Designing a minibinder against a DUF4440 domain protein

The target is a DUF4440 domain-containing protein from Xanthomonadales.

Target sequence: MTRLRTLGRLLLLGLLVAVSACTRGGDEQRLRAALEDMHTAIEQRRPGDFIDFVAEDFTGAEGTLDRAALHNLLRGQVLRNERIDVVLGPADIQIQGDRATVSVTATLAGGSGGWLPERGAVYAITSGWRRDGGDWRCVNAQWRQSL

Starting binder: SRLEDEFDYFKRVFRKLRKNPDDRDRNERIFDHAFREFLEYIEDVLEDEDVSDEIFREALKYRKEAIRLRRIFRAQ

In silico complex, binder last:
């Protein structure tokens, strides 16, 4: 009888650990997938697909840019550039409950100019994210030109 | 590993710049920046006494490969 109860407790503890690991790993996996999909959307010249990951209340560039302005900025870059080549460095993802911070470096290797009005080539990007109903959406972003 | 991811990032920058030769001066500045940043990361890895022998050997290999890619890039 003691062995059966001990096995039951060990299986339950193993299940609790597995659930916790899957839940946290699931959120990080979803964020990395969102970043990959946004990257693909830009290189495929589909700004609408990129904007689907941006929250309605998004603010960027220290509050000077909203979601609609970001969307129009991306549409303008697609119209100006026949090819858009962006290389993303390793993403640093820190998750706290239903919020996350993502830091990544982006190199704009093509398209004759910068993606941003500053026309830079390399940007350090920090963004804030919120989970809404299982979907992660970007709620803020700021960037600093490194080159 | 982070080392592999940083080297992959450097290689992807190299490959993208080779595909887009239209602005030679811009591409050279981007490559030089990426090369410097990667080598600084490699120096940090090689100076870290806590890294495994495997990571240390990989860092030496990637440093050599990055220097080789720079020669290829500048030969264009």
């Amino acid at each position: 009888m003691t062995r059966l109860r001990t096995l039951g407790r060990l299986l339950l503890l193993g299940l609790l650990v597995a659930v916790s690991a899957c839940t946290r790993g699931g959120d990080e996996q979803r964020l990395r997938a969102a970043l990959e999909d946004m990257h693909t959307a830009i290189e495929q010249r589909r700004p609408g697909d990129f904007i689907d990951f941006v929250a309605e209340d998004f603010t960027g560039a220290e509050g000077t840019l909203d979601r609609a302005a970001l969307h129009n900025l991306l549409r303008g870059q697609v119209l100006r550039n026949e090819r858009i080549d962006v290389v993303l460095g390793p993403a640093d993802i820190q998750i706290q409950g239903d919020r996350a911070t993502v830091s990544v470096t982006a190199t704009l290797a093509g398209g004759s100019g910068g993606w941003l009005p500053e026309r830079g080539a390399v940007y350090a990007i920090t963004s804030g994210w919120r989970r809404d109903g299982g979907d992660w959406r970007c709620v803020n972003a700021q960037w600093r030109q490194s080159l | 590993s982070r080392l592999e991811d940083e080297f992959d990032y450097f290689k992807r920058v190299f490959r993208k710049l080779r595909k887009n030769p239209d602005d030679r001066d811009r591409n050279e500045r981007i490559f030089d920046h990426a090369f410097r940043e990667f080598l600084e990361y490699i120096e940090d890895v090689l100076e870290d006494e806590d890294v495994s022998d495997e990571i240390f050997r990989e860092a030496l290999k990637y440093r050599k490969e990055a220097i080789r890619l720079r020669r290829i890039f500048r030969a264009q």

All structures and binding effects described here are computed, not measured.

Round 1. Should we worry that R2Y+V13T+K19Q in the binder might wreck predicted binding? Result: Yes, binding is predicted to worsen sharply. In the parent sequence, the best design so far, the first helix rests R2 on target P90 and V13 on target V87 and T107, while K19 has no lasting contact. The variant cannot be placed reliably. Threonine may be too polar beside the target's valine, but any of the substitutions could be responsible.

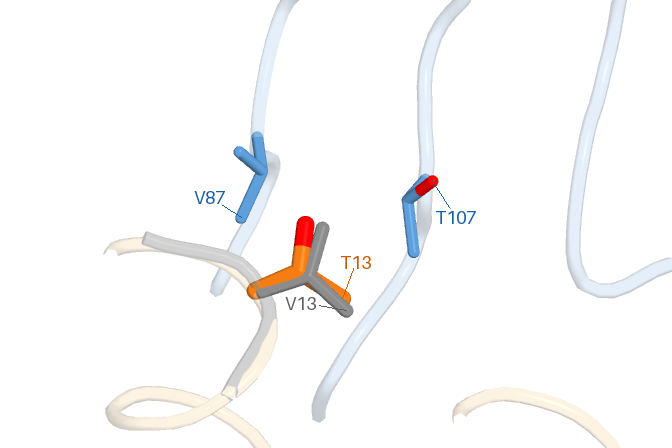
V13T is overlaid on the parent's pose near V87 and T107, with the old side chain gray, the new one orange and target residues blue. Only one of the repeated predictions is pictured each time, with dashes for its possible hydrogen bonds; some don't hold up in repeat predictions, and the text doesn't count them.

Round 2. If the parent sequence acquires E6I+N27M+R29N, which way does predicted binding move? Result: Far downward, most likely. E6 lies against target P90, while N27 and R29, on the second helix, only graze target A109 and L147. The variant has no dependable pose, and these modest contacts do not explain so large a loss.

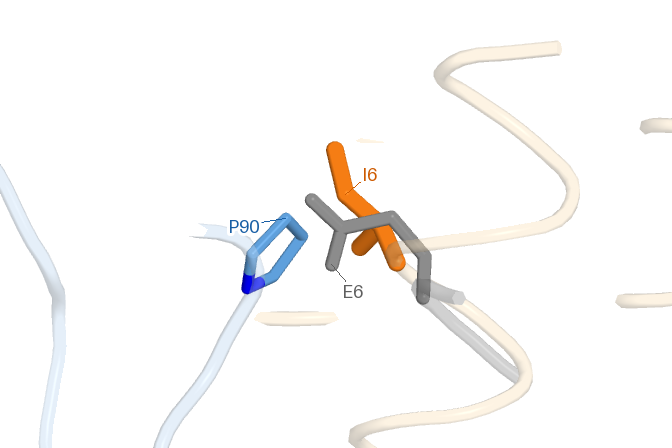
E6I is shown beside target P90.

Round 3. Does Y9Q+L17N+K19E leave the target more firmly bound in the model? Result: No, much less firmly, by prediction. The Y9 ring covers target V87, L88, G89, P90 and T105, and its hydroxyl hydrogen-bonds to target T107. Farther along the first helix, L17 meets target A109. No convincing pose survives, plausibly because polar amides replace both the ring and the leucine on largely nonpolar surfaces.

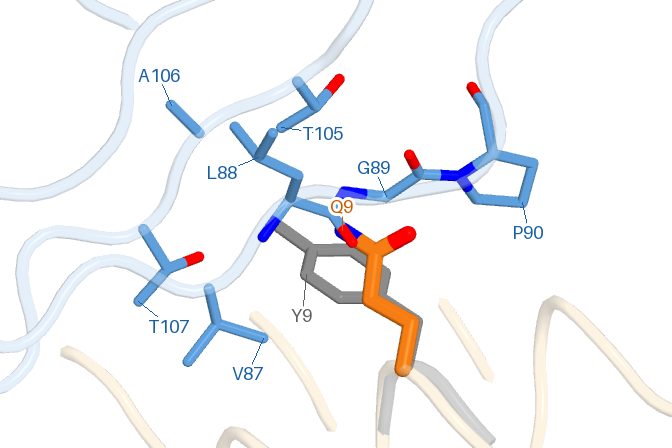
Y9Q is overlaid on the parent's pose near target V87 to P90 and T105 to T107.

Round 4. Is there reason to fear for predicted binding with E6Y+R26D+E43A? Result: Yes, it is expected to weaken. Y6 still lies on target P90, and binder position 43 stays off the interface. On the second helix, R26 hydrogen-bonds to the backbone of target L108, which the short, acidic D26 does not do. Binder L17 also leaves target A109, and new contacts from binder N20 and R29 apparently do not compensate.

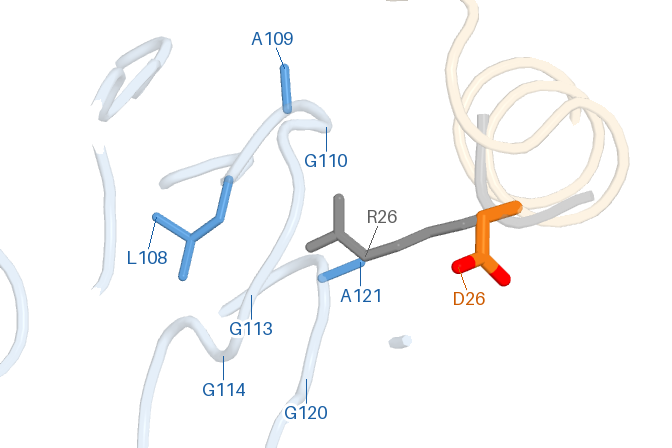
R26D is shown near target L108, A109, G120 and A121.

Round 5. Suppose the parent sequence takes on V13I+F14Y+R26I: where does predicted binding go? Result: Downward, most likely. I13 keeps valine's contacts with target V87 and T107, and position 14 has no lasting contact either way. Isoleucine's side chain cannot donate a hydrogen bond, so R26I gives up the link to target L108. That is the likeliest cost, though it is not isolated.

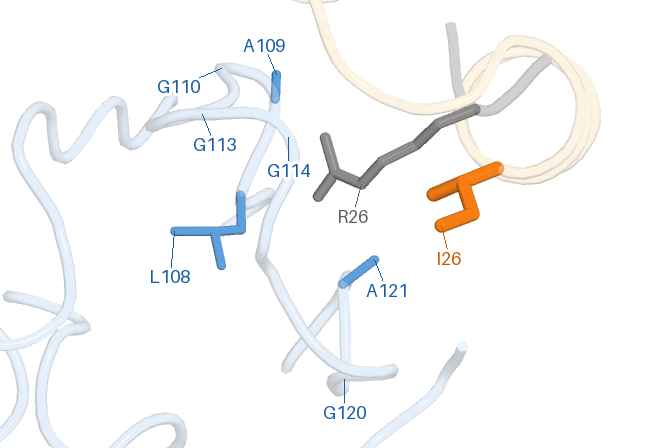
R26I is shown near target L108, A109, G120 and A121.

Round 6. Would R2G+Y9H+L17I give a firmer modelled hold on the target? Result: No, a far weaker one is predicted, with no trustworthy pose. Glycine removes the side chain that meets target P90 and tends to loosen helices. Histidine offers the patch around target V87 a smaller, more polar ring than tyrosine, and isoleucine reshapes the contact with target A109. Each could contribute.

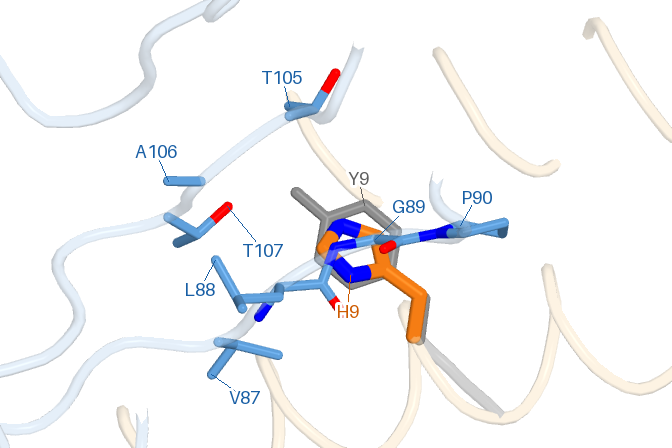
Y9H is overlaid on the parent's pose near target V87 to P90 and T105 to T107.

Round 7. Might E6R+K16L+K19N damage predicted binding? Result: Yes, it is predicted to worsen. K16, on the first helix, forms salt bridges with the target's E43 and D85. L16 touches more surface, adding target T107 and A109, but has no charge to pair. R6 only skims target P90, N19 stays clear, and binder V13, L17 and R26 each lose a contact. Extra packing at position 16 does not appear to cover these losses.

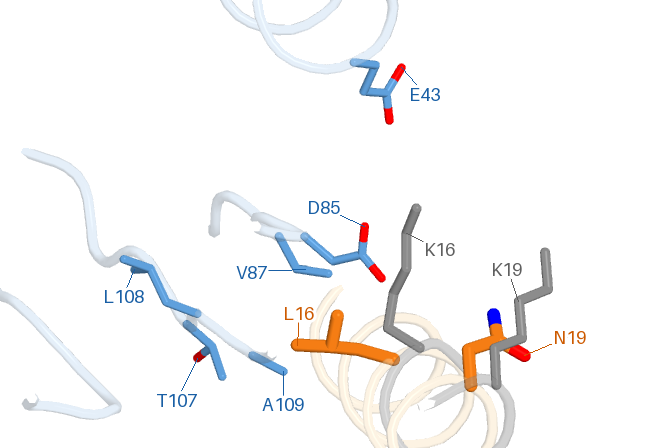
K16L and K19N are shown with target E43, D85, V87, T107 and A109.

Round 8. With D5M+Y9L+L17M in the parent sequence, which direction would predicted binding take? Result: Steeply downward, most likely, and the binder shifts position. L9 keeps target V87 and T105 but trades the L88 to P90 stretch for A106 and V122. M5 loses aspartate's contact with target P90, M17 merely brushes target D85, and the K16 salt bridge to that aspartate breaks. Hydrophobicity alone may be insufficient at position 9, where a flat ring could hold the helix in register.

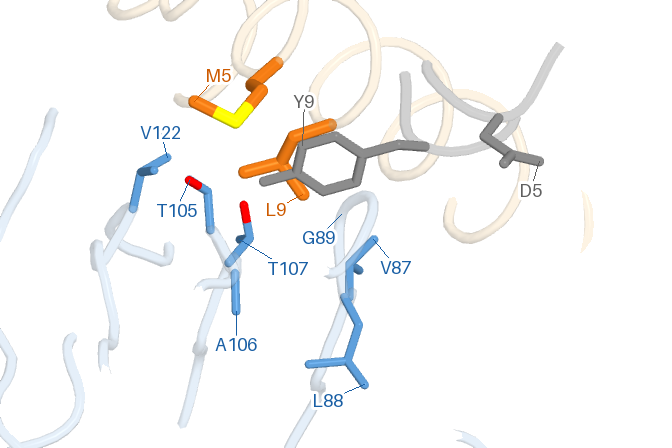
Y9L and D5M are shown with target V87 to G89, T105 to T107 and V122.

Round 9. Is the target modelled as more firmly bound after R15E+R29E+H33Y? Result: Yes, more firmly, by prediction, and this becomes the parent sequence. Y33, on the second helix, keeps histidine's contacts with target V122 and L147 while dropping S146. E15 stays off the interface, and E29 still only grazes target L147. Binder D23 gains a salt bridge with target R119, while binder R26 trades target L108 for the backbone of G120 and L147, despite coming near R119's like charge. A larger ring on nonpolar residues and a less positive binder may both help, but their effects cannot be separated.

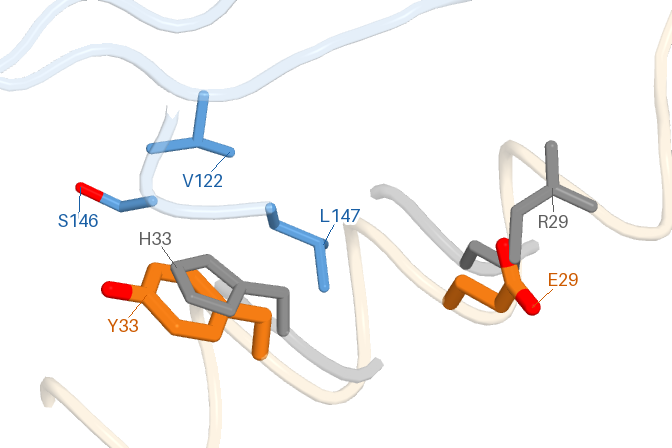
H33Y and R29E are shown with target V122, S146 and L147.

Round 10. Should E6V+R26E+I30Y make us nervous about predicted binding? Result: Yes, a large drop is predicted, and no reliable pose emerges. Glutamate might seem a good partner for target R119, but it cannot donate R26's hydrogen bonds to the target backbone. I30 sits against target G120 and L147, where tyrosine may be too bulky, and V6 alters the contact with target P90.

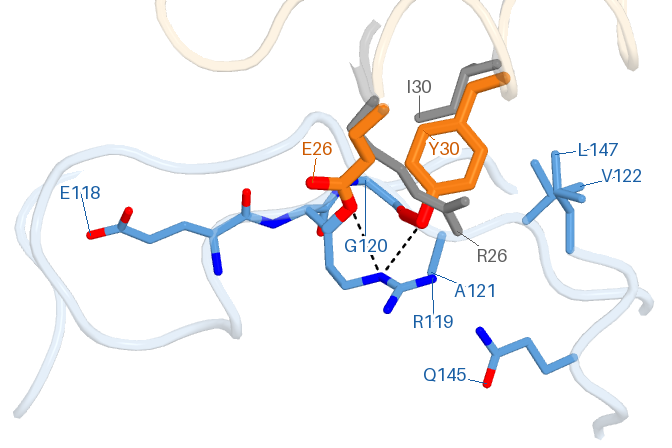
I30Y and R26E are shown with target R119, G120, A121 and L147.

Round 11. If Y9W+R12F+R26L enters the parent sequence, how does predicted binding respond? Result: It most likely falls a long way, and the placement becomes uncertain. Tryptophan may be too large for tyrosine's site. R12, on the first helix, touches target V87 and hydrogen-bonds to the backbone of target L88. Neither phenylalanine there nor leucine at position 26 can supply arginine's hydrogen bonds.

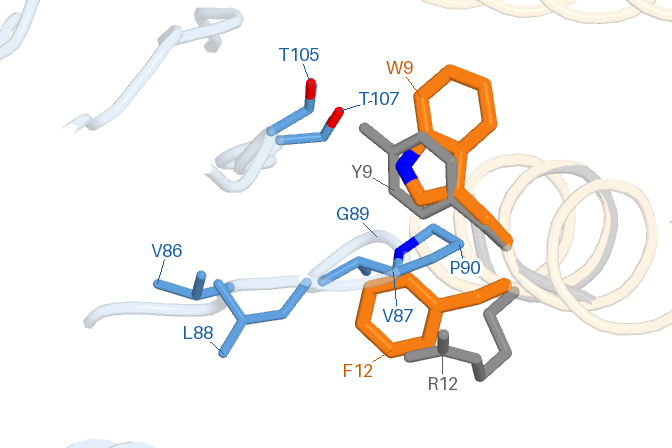
Y9W and R12F are overlaid on the parent's pose near target V87 to P90, T105 and T107.

Round 12. Does L3V+V13I+E47A tighten the modelled grip on the target? Result: Yes, a firmer grip is predicted, and all three substitutions carry forward. Positions 3 and 47 have no lasting target contact. I13 meets target V87 and T107 as valine does, perhaps filling the space better. Binder R2 gains a salt bridge with target D92, while binder K16 loses a contact with target A109. V13I also appears in the unsuccessful round 5, so its value may depend on the accompanying substitutions.

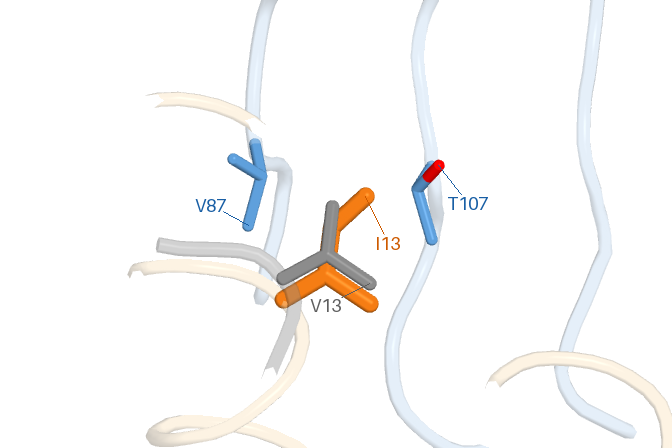
V13I is shown with target V87 and T107.

Round 13. Could Y9D+K16R+N20D spoil predicted binding? Result: Yes, it is expected to suffer badly, with no credible pose. D9 puts a short, charged side chain where the ring covers nonpolar surface. N20, in the loop after the first helix, hydrogen-bonds to target R83 and D85, and aspartate could repel the latter. R16 preserves the charge that pairs with target D85, making it a less obvious suspect.

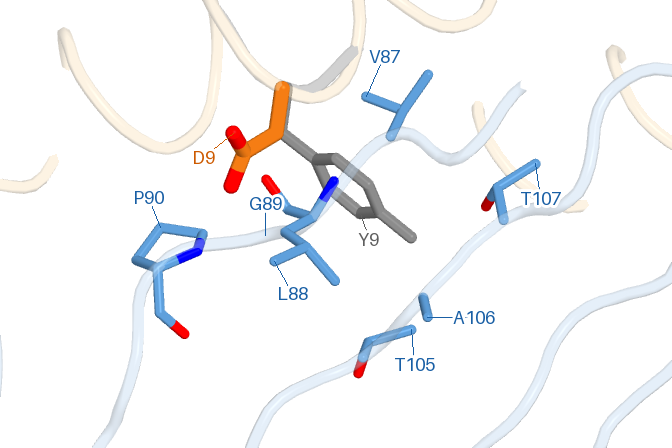
Y9D is overlaid on the parent's pose near target V87 to P90 and T105 to T107.

Round 14. Imagine the parent sequence with R2I+E6L+L17M: which way does predicted binding shift? Result: Sharply downward, most likely. I2 and L6 still lie on target P90, and M17 still meets target A109. However, the R2 salt bridge to target D92 disappears, as does the hydrogen bond from binder N20 to target D85. These polar links may matter, although the contacts only partly explain such a large drop.

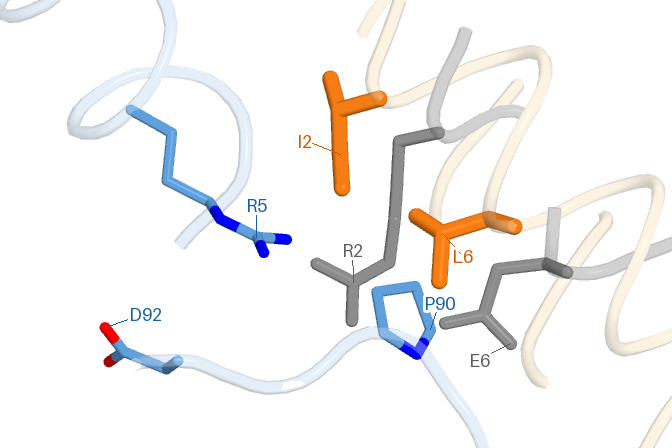
R2I and E6L are shown with target R5, P90 and D92.

Round 15. Would Y9F+A34S+F56K leave the target more firmly held in the model? Result: Yes, more firmly, by prediction, giving a new parent sequence. F9 covers the same target surface as tyrosine, V87 to P90 and T105, without the hydrogen bond to target T107. This suggests that the ring matters and the hydroxyl is dispensable. Positions 34 and 56, on the second and third helices, have no lasting target contact, and the contacts do not reveal the source of the gain.

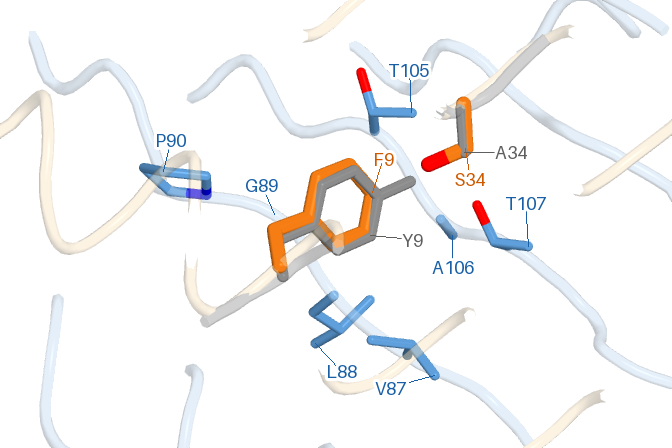
Y9F and A34S are shown with target V87 to P90 and T105 to T107.

Round 16. Should we be concerned for predicted binding under E6S+K16N+L17F? Result: Yes, it is predicted to decline. F17 adds target T107 to leucine's contact with A109, but S6 hardly reaches target P90, and neutral N16 keeps target V87 while losing the salt bridge to D85. Binder R2 loses its contacts, and binder N20 lets go of target R83. The broader packing and a regained hydrogen bond from binder R12 to target L88 seem not to offset this.

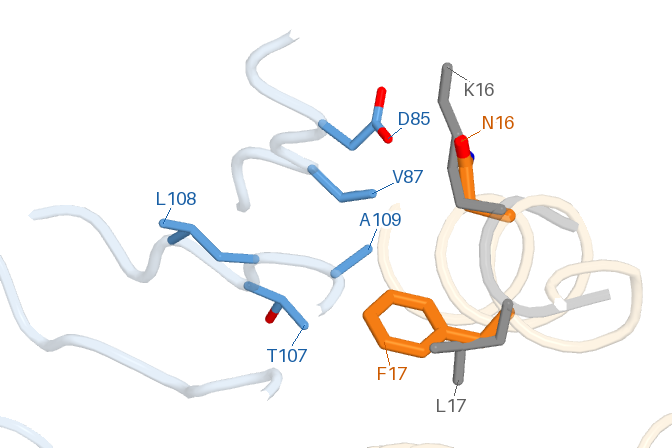
K16N and L17F are shown with target D85, V87, T107 and A109.

The best design is the one from round 15, carrying L3V+Y9F+V13I+R15E+R29E+H33Y+A34S+E47A+F56K. Its interface is modelled with confidence, and it is predicted to bind far better than the starting binder.

Final binder: SRVEDEFDFFKRIFEKLRKNPDDRDRNEEIFDYSFREFLEYIEDVLADEDVSDEIKREALKYRKEAIRLRRIFRAQ

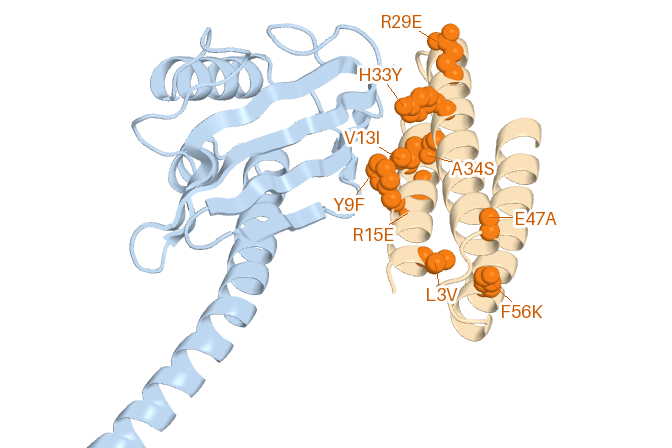
The final complex is shown with the target pale blue, the binder pale orange and side chains that differ from the start as orange spheres.

What does this target want from a binder? Substitutions always come in groups here, so each preference is an inference. The predictions favor a first helix with a six-membered aromatic ring at position 9, covering target V87 to P90 and T105. Beside it belong aliphatic side chains: I13 on target V87 and T107, and L17 on target A109. On the second helix, they favor I30 and Y33 against the surface formed by target G120, V122 and L147.

Around this core, the predictions favor polar partners: binder R2 for target D92, K16 for target D85, N20 for target R83 and D85, D23 for target R119, and R26 for the target backbone at G120 and L147. Binder D5 and E6 stay against target P90, and R12 against target V87.

The predictions argue against polar, aliphatic or oversized replacements for the ring at position 9, and against giving up the positive charge at positions 2, 16 or 26. Every variant that alters E6 or L17 also fares worse, and added hydrophobic contact does not rescue designs that lose their polar links.